The target is a DUF882 domain-containing protein from Bacillota, possibly a single domain of it.

Target sequence: MRQNDIRVSENFMLYEFESPDTHEVIVHQKLIECLQKLRYKYGSTIINSGYRTLEHNKKVGGVADSQHRYGKAVDIHLKSSWTPERLADLAKECGFTGIGLYKTFVHMDIRDTPVRFDNR

Starting minibinder sequence: MTLDEIFEAVAAFLAAHGYEAVAGYSIAAERPKKLRVRVSVVRDGGRRRRRVLVEFEDGRLDFREIR

This is the structural model for those sequences.
């Protein structure tokens, strides 16, 4: 039986947000809601990274106060039929406030003060 | 087993204790087989805010009001 095998929205299970090192997870209602809204328009949605433990965040080179550390962020796989800009714009429409463009994914979070950044 | 079943139990607890609405929640699983849901709740027409910790473990739900 899989750990975190709990449905948290129409299209998402709790384990999709877990830190891969320990299977620990923290996720906020607003993050789930924004992601489900995005799913309705984006289609198949793969979470490359959700919650991160401190150790996992260090390992993958995240900043010390990364929103991933608090269960407030997801990195969403960029499908080949989409541009990073198009997915970033959709994320903003769905209520995400921190948005980062990368070559193969878009970072999306629910931080208090909106920011958009480009790390391609 | 489902999040809906947990929130049905939360709704019953809130009604029994005079809370009017849920303002938000977060879900944490920091240990195997133990789920914690922190629920922000309101009463007195929104004038008083509290948090309820809901712990699900071994098929049982426990509720505690926390700050």
């Amino acid at each position: 039986m899989r750990q975190n095998d709990i449905r948290v929205s129409e299209n998402f299970m709790l384990y999709e947000f877990e830190s891969p090192d320990t299977h620990e997870v923290i996720v906020h209602q607003k993050l789930i809601e924004c992601l489900q809204k995005l799913r309705y328009k984006y289609g198949s949605t793969i979470i490359n990274s959700g919650y991160r433990t401190l150790e996992h965040n260090k390992k993958v080179g995240g900043v010390a106060d990364s929103q991933h550390r608090y269960g407030k962020a997801v990195d969403i796989h960029l499908k080949s039929s989409w541009t990073p800009e198009r997915l970033a714009d959709l994320a903003k429409e769905c209520g995400f406030t921190g948005i980062g463009l990368y070559k193969t994914f878009v970072h999306m979070d629910i931080r208090d003060t909106p920011v958009r950044f480009d790390n391609r | 087993m489902t999040l809906d079943e947990i929130f049905e139990a939360v709704a019953a607890f809130l009604a029994a204790h005079g809370y009017e609405a849920v303002a938000g929640y977060s879900i944490a699983a920091e240990r195997p087989k133990k789920l914690r849901v922190r629920v922000s709740v309101v009463r007195d027409g929104g004038r008083r805010r509290r948090r309820v910790l809901v712990e699900f473990e071994d098929g049982r739900l426990d509720f505690r009001e926390i700050r």

All structures and effects on binding described here are computed, not measured.

The first variant makes two substitutions, P32K/L35T. The binder's loop residue Pro32 grazes target Gln3, and Leu35, on its second strand, rests against target Ile6. The predicted outcome for binding is a decline. Thr35 still meets target Ile6, but Lys32 finds no lasting partner, and contacts gained elsewhere do not compensate. A smaller, more polar threonine may cover isoleucine less well, though losing the rigid proline could also matter.

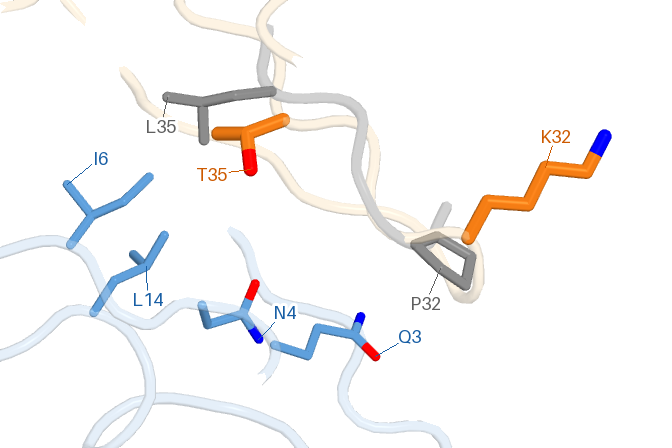
P32K/L35T beside target Gln3 and Ile6, with old side chains in gray, new ones in orange and target residues in blue. Throughout, dashed lines are the polar contacts of just the one model drawn; the text goes by what most predictions agree on, which may be fewer bonds.

Next, the starting design receives G24P/S26P/E65R. On the binder's first strand, Gly24 brushes target Gln29 and Ser26 lies against target His28, while Glu65, on the fourth, has no regular contact. Modeling suggests that the binder loses a great deal of affinity. No reliable bound arrangement emerges. The first strand pairs with the target through backbone hydrogen bonds, and prolines, which lack an amide hydrogen and restrict the backbone, probably distort it.

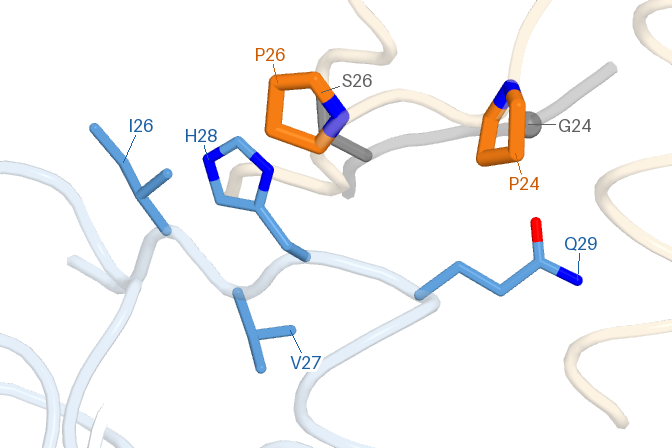
G24P/S26P beside target Ile26 through Gln29.

In A23S/A29S/E30S, binder Ala23 starts with no stable contact, Ala29 pairs with the backbone of target Val25, and the loop residue Glu30 skims target Glu24 and Ile26. Where these substitutions are made, predicted affinity climbs sharply. Ser29 keeps the pairing and adds a hydrogen bond to target Asn4. Binder Met1 and Leu3 now bond to the backbone of target Arg7, and binder Ile6 meets target Ile6, although binder Ile27 leaves target Leu14. Serine's small hydroxyl group plausibly suits the asparagine, but no substitution can take sole credit. This becomes the best design so far.

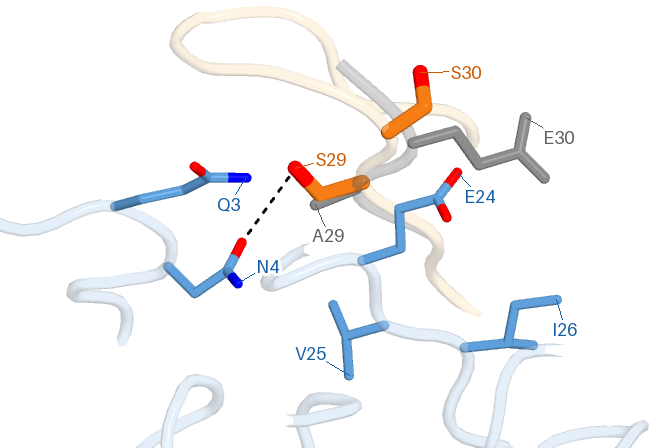
A29S/E30S beside target Gln3, Asn4, Glu24, Val25 and Ile26.

S26L replaces the first-strand serine that lies against target His28. Introduced into the best design so far, it produces a large loss in predicted binding. Leu26 reaches both His28 and Ile26 of the target, while binder Ala28 loses its contact with that isoleucine. Positions 26 and 28 share a face of the strand, so the leucine may crowd out its neighbor.

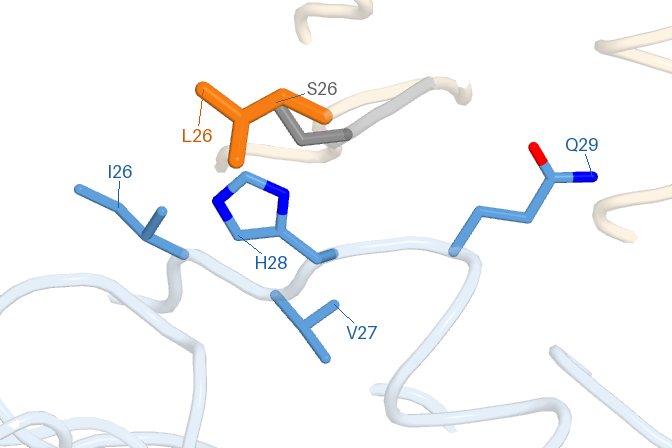
S26L beside target Ile26 through Gln29.

That neighbor changes in A28R, which replaces the alanine resting on target Ile26. The computed outcome for binding is a steep decline. Arg28 still touches the isoleucine, but binder Met1 and Leu3 lose their bonds to target Arg7, and the Ile6 residues of the two chains separate. A long, charged side chain may fit this hydrophobic spot poorly enough to shift the binder.

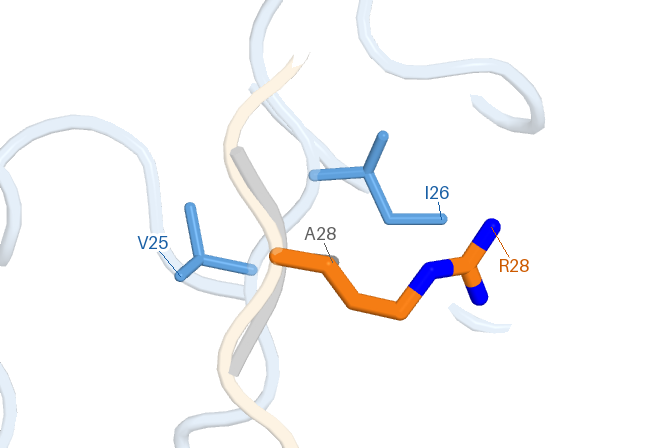
A28R beside target Val25 and Ile26.

I27V/A28L/S29N alters the heart of the first strand, where Ile27 pairs with target Val27, Ala28 touches target Ile26, and Ser29 bonds to target Val25 and Asn4. Modeling suggests that affinity falls sharply. The backbone pairing survives, Val27 reaches target Leu14, and Leu28 stays on target Ile26. However, Asn29 lacks the bond to Asn4, and binder Pro32 leaves target Gln3. Added bulk at position 28 or 29 is a possible cause.

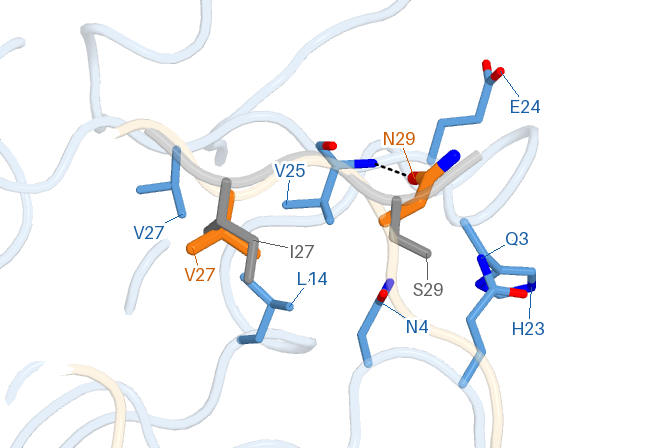
I27V/S29N beside target Asn4, Leu14, Val25 and Val27.

L3H acts on the first helix, where binder Leu3 leans on target Val8 and bonds to the backbone of target Arg7. With this substitution, predicted affinity drops steeply. His3 keeps both contacts, but binder Met1, Ile6 and Phe7 lose theirs with target Arg7, Ile6 and Gln29, respectively. A polar ring probably fits against valine less well than leucine does, unsettling the helix.

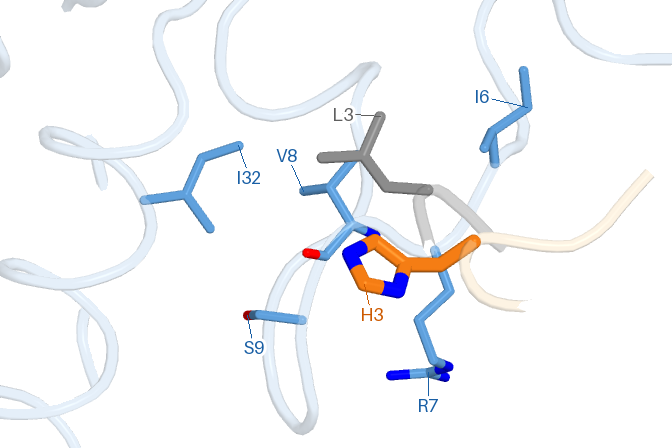
L3H beside target Ile6, Arg7, Val8 and Ile32.

L3M/F7T/I27E changes the same leucine, along with Phe7, which reaches from the helix to target Gln29, and Ile27, the backbone partner of target Val27. Introduced into the best design so far, the set produces a large loss in modeled binding. Met3 keeps the leucine's contacts and adds target Ile6, while Thr7 has no steady partner. The strand slips out of register: binder Ser26 and Ala28 now pair with target Gln29 and Val27, and Glu27 lies against target Ile26 and His28. The glutamate may be avoiding a hydrophobic environment, though its effect is not isolated.

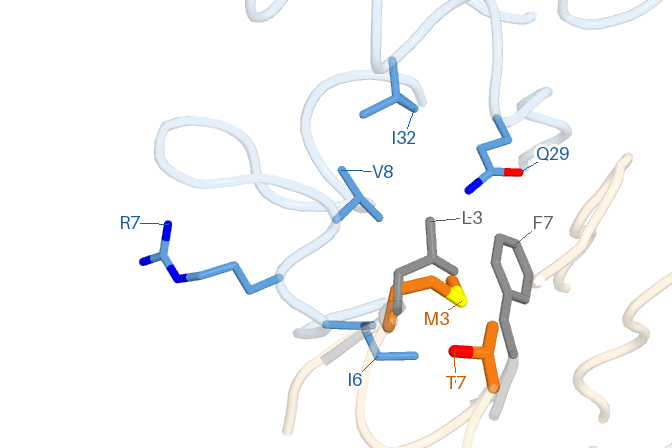
L3M/F7T beside target Ile6, Arg7, Val8 and Gln29.

Y25A trims a first-strand tyrosine that both lies against target Gln29 and pairs with its backbone. The predicted outcome for binding is a large decline. Ala25 retains only the backbone bond. In this design, the tyrosine's packing appears to supply something that a methyl group cannot.

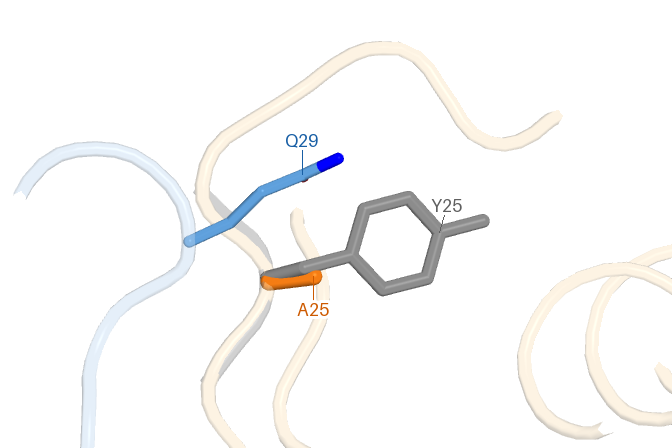
Y25A beside target Gln29.

G24L replaces the adjacent glycine, which has no persistent target contact. Modeling suggests that the binder gains affinity. Leu24 only grazes target Gln29, binder Ile27 regains target Leu14, and binder Phe7 and Tyr25 stop packing against Gln29. These contacts do not clearly explain the gain, but replacing a flexible glycine may steady the strand. The variant is carried forward as the best design so far.

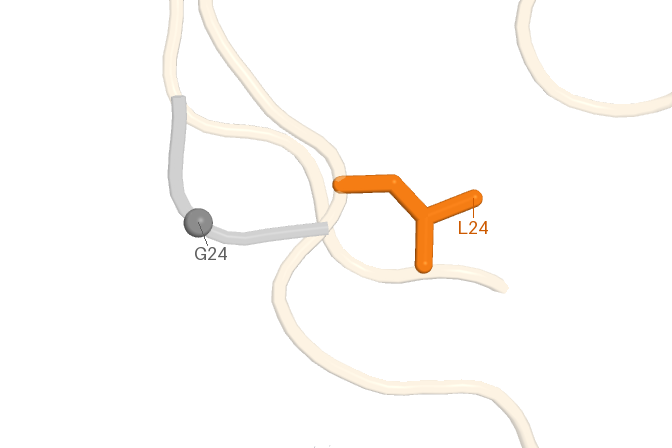
G24L, with the old binder laid onto the new pose and no target residue near enough to draw.

A28R/S29P replaces the binder alanine on target Ile26 and the serine bonded to target Asn4 and Val25. Where this pair is introduced, predicted affinity plunges. The binder cannot be placed on the target with confidence. Arg28 is already unfavorable alone, and Pro29 cannot donate a backbone hydrogen bond, which probably adds to the damage.

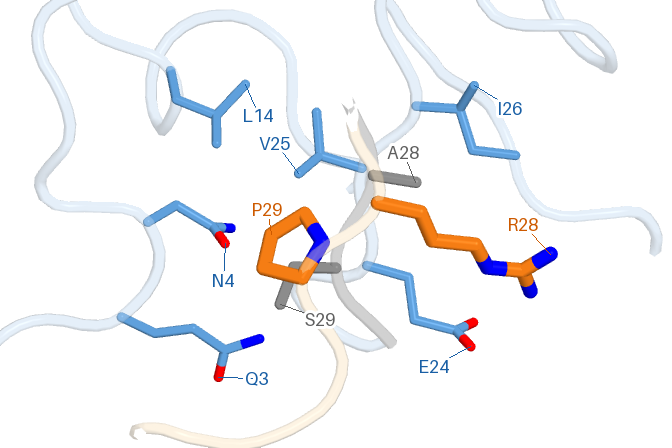
A28R/S29P beside target Asn4, Val25 and Ile26.

In L24N/A28S/L35H, the outgoing binder Leu24 brushes target Gln29, Ala28 touches target Ile26, and Leu35 covers target Ile6. Together, the substitutions produce a large loss in computed binding. Asn24 settles against Gln29, Ser28 and His35 keep their predecessors' partners, and His35 bonds to target Asn4. Meanwhile, binder Ser29 loses Asn4 and binder Ile6 loses target Ile6. A new hydrogen bond is no guarantee of improvement: exchanging either leucine for a polar residue may cost more than the bond returns.

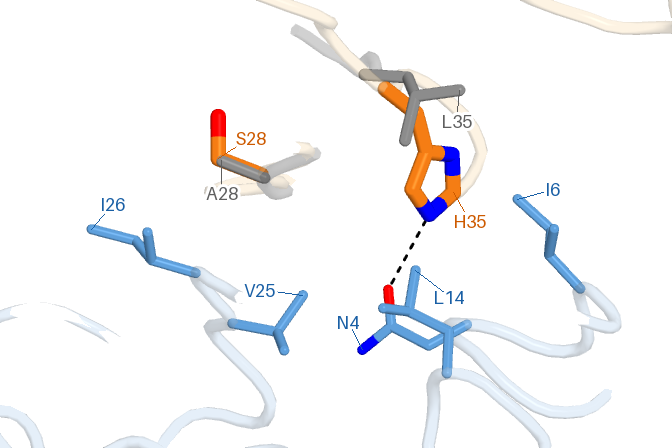
A28S/L35H beside target Asn4, Ile6, Leu14 and Ile26.

The next variant is M1R/I27V/A28S. The binder's terminal Met1 bonds to the backbone of target Arg7, Ile27 touches target Leu14 and pairs with target Val27, and Ala28 rests on target Ile26. The predicted outcome for binding is essentially no change, and the variant is not kept. All these contacts persist, although binder Ser29 loses its bond to target Asn4. Valine likely preserves the branched, hydrophobic character of isoleucine, and a backbone bond at position 1 need not depend on the side chain.

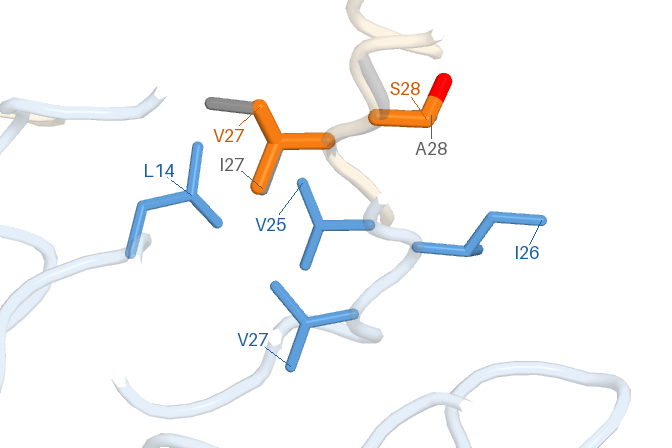
I27V/A28S beside target Leu14, Val25, Ile26 and Val27.

A28S now comes alone, at the binder alanine facing target Ile26. Modeling suggests that the binder retains about the same affinity, and Ala28 stays. Serine seems small enough to fit, since it keeps that contact. The bond from binder Ser29 to target Asn4 again disappears, so it looks dispensable here. The result also points to L24N, L35H or their combination as the likely trouble in L24N/A28S/L35H.

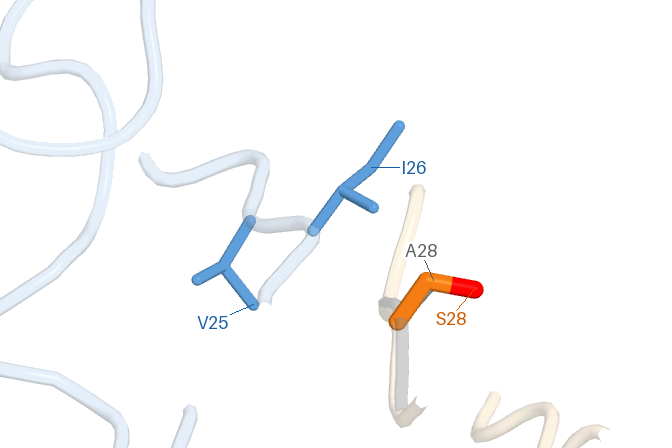
A28S beside target Val25 and Ile26.

V10A/Y25E changes Val10, a first-helix residue without steady target contact, and Tyr25, which now holds target Gln29 only through the backbone. Where these substitutions are made, predicted affinity climbs, giving a new best design so far. Glu25 keeps the backbone bond and Ala10 gains no partner, so the contacts leave the gain unexplained. The contrast with Y25A may arise because the tyrosine's packing is already gone once Leu24 is present, because glutamate offers more than alanine, or because V10A compensates.

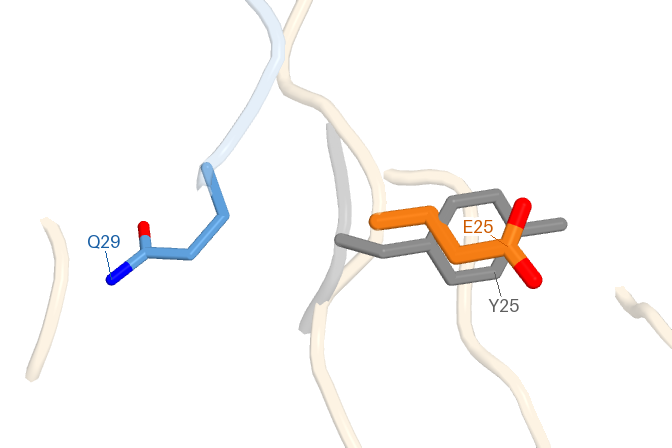
Y25E beside target Gln29.

T2W enlarges a residue in the binder's opening loop that lightly touches target Ile6 and Arg7. Introduced into the best design so far, it produces no appreciable change in predicted binding, and Thr2 stays. Trp2 lies against target Arg7 and Ser9, but covering these polar residues seems to add little.

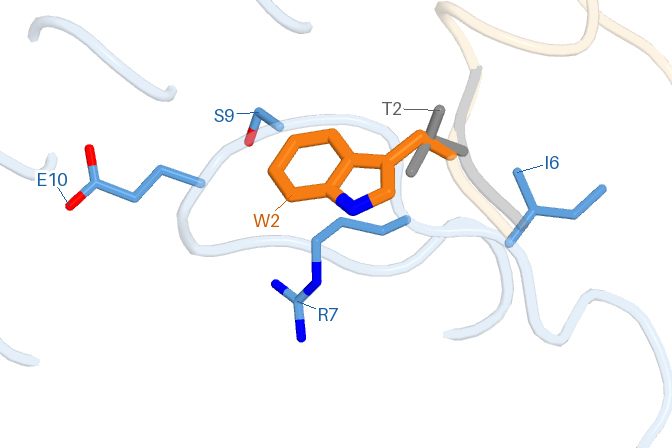
T2W beside target Ile6, Arg7, Ser9 and Glu10.

The best design overall carries V10A/A23S/G24L/Y25E/A29S/E30S. It is predicted to bind far better than the starting design, and its interface is modeled with confidence.

Final sequence: MTLDEIFEAAAAFLAAHGYEAVSLESIASSRPKKLRVRVSVVRDGGRRRRRVLVEFEDGRLDFREIR

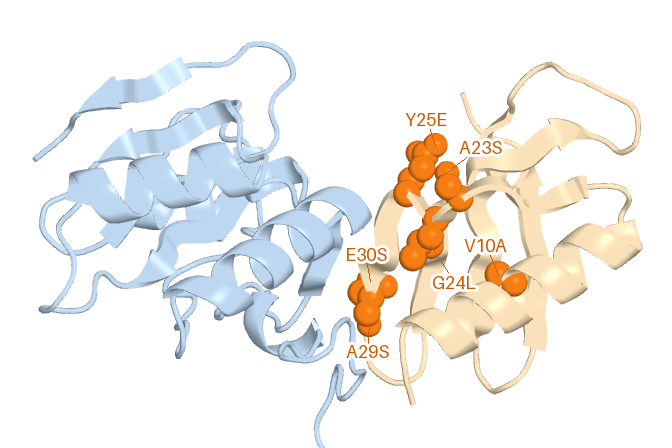
The final complex, with the target in pale blue, the binder in pale orange and side chains that differ from the start as orange spheres.

Against this target, the predictions favor a binder strand whose positions 25, 27 and 29 pair with the backbones of target Gln29, Val27 and Val25. They favor small side chains along it: serine at 26 against target His28, alanine or serine at 28 against target Ile26, and serine at 29 near target Asn4. Position 27 suits isoleucine or valine, facing target Leu14. Leucine is preferred to glycine at 24, and glutamate works at 25 alongside Leu24 and Ala10.

Around the strand, the predictions favor aliphatic side chains, with binder Leu3 on target Val8 and binder Ile6 and Leu35 on target Ile6, plus backbone bonds from positions 1 and 3 to target Arg7. Single substitutions argue against leucine at 26, arginine at 28, histidine at 3, and alanine at 25 while the tyrosine there still packs against the target. Combined substitutions suggest also avoiding proline in the pairing strand, a negative charge at 27, extra bulk at 28 or 29, and polar replacements for Leu35.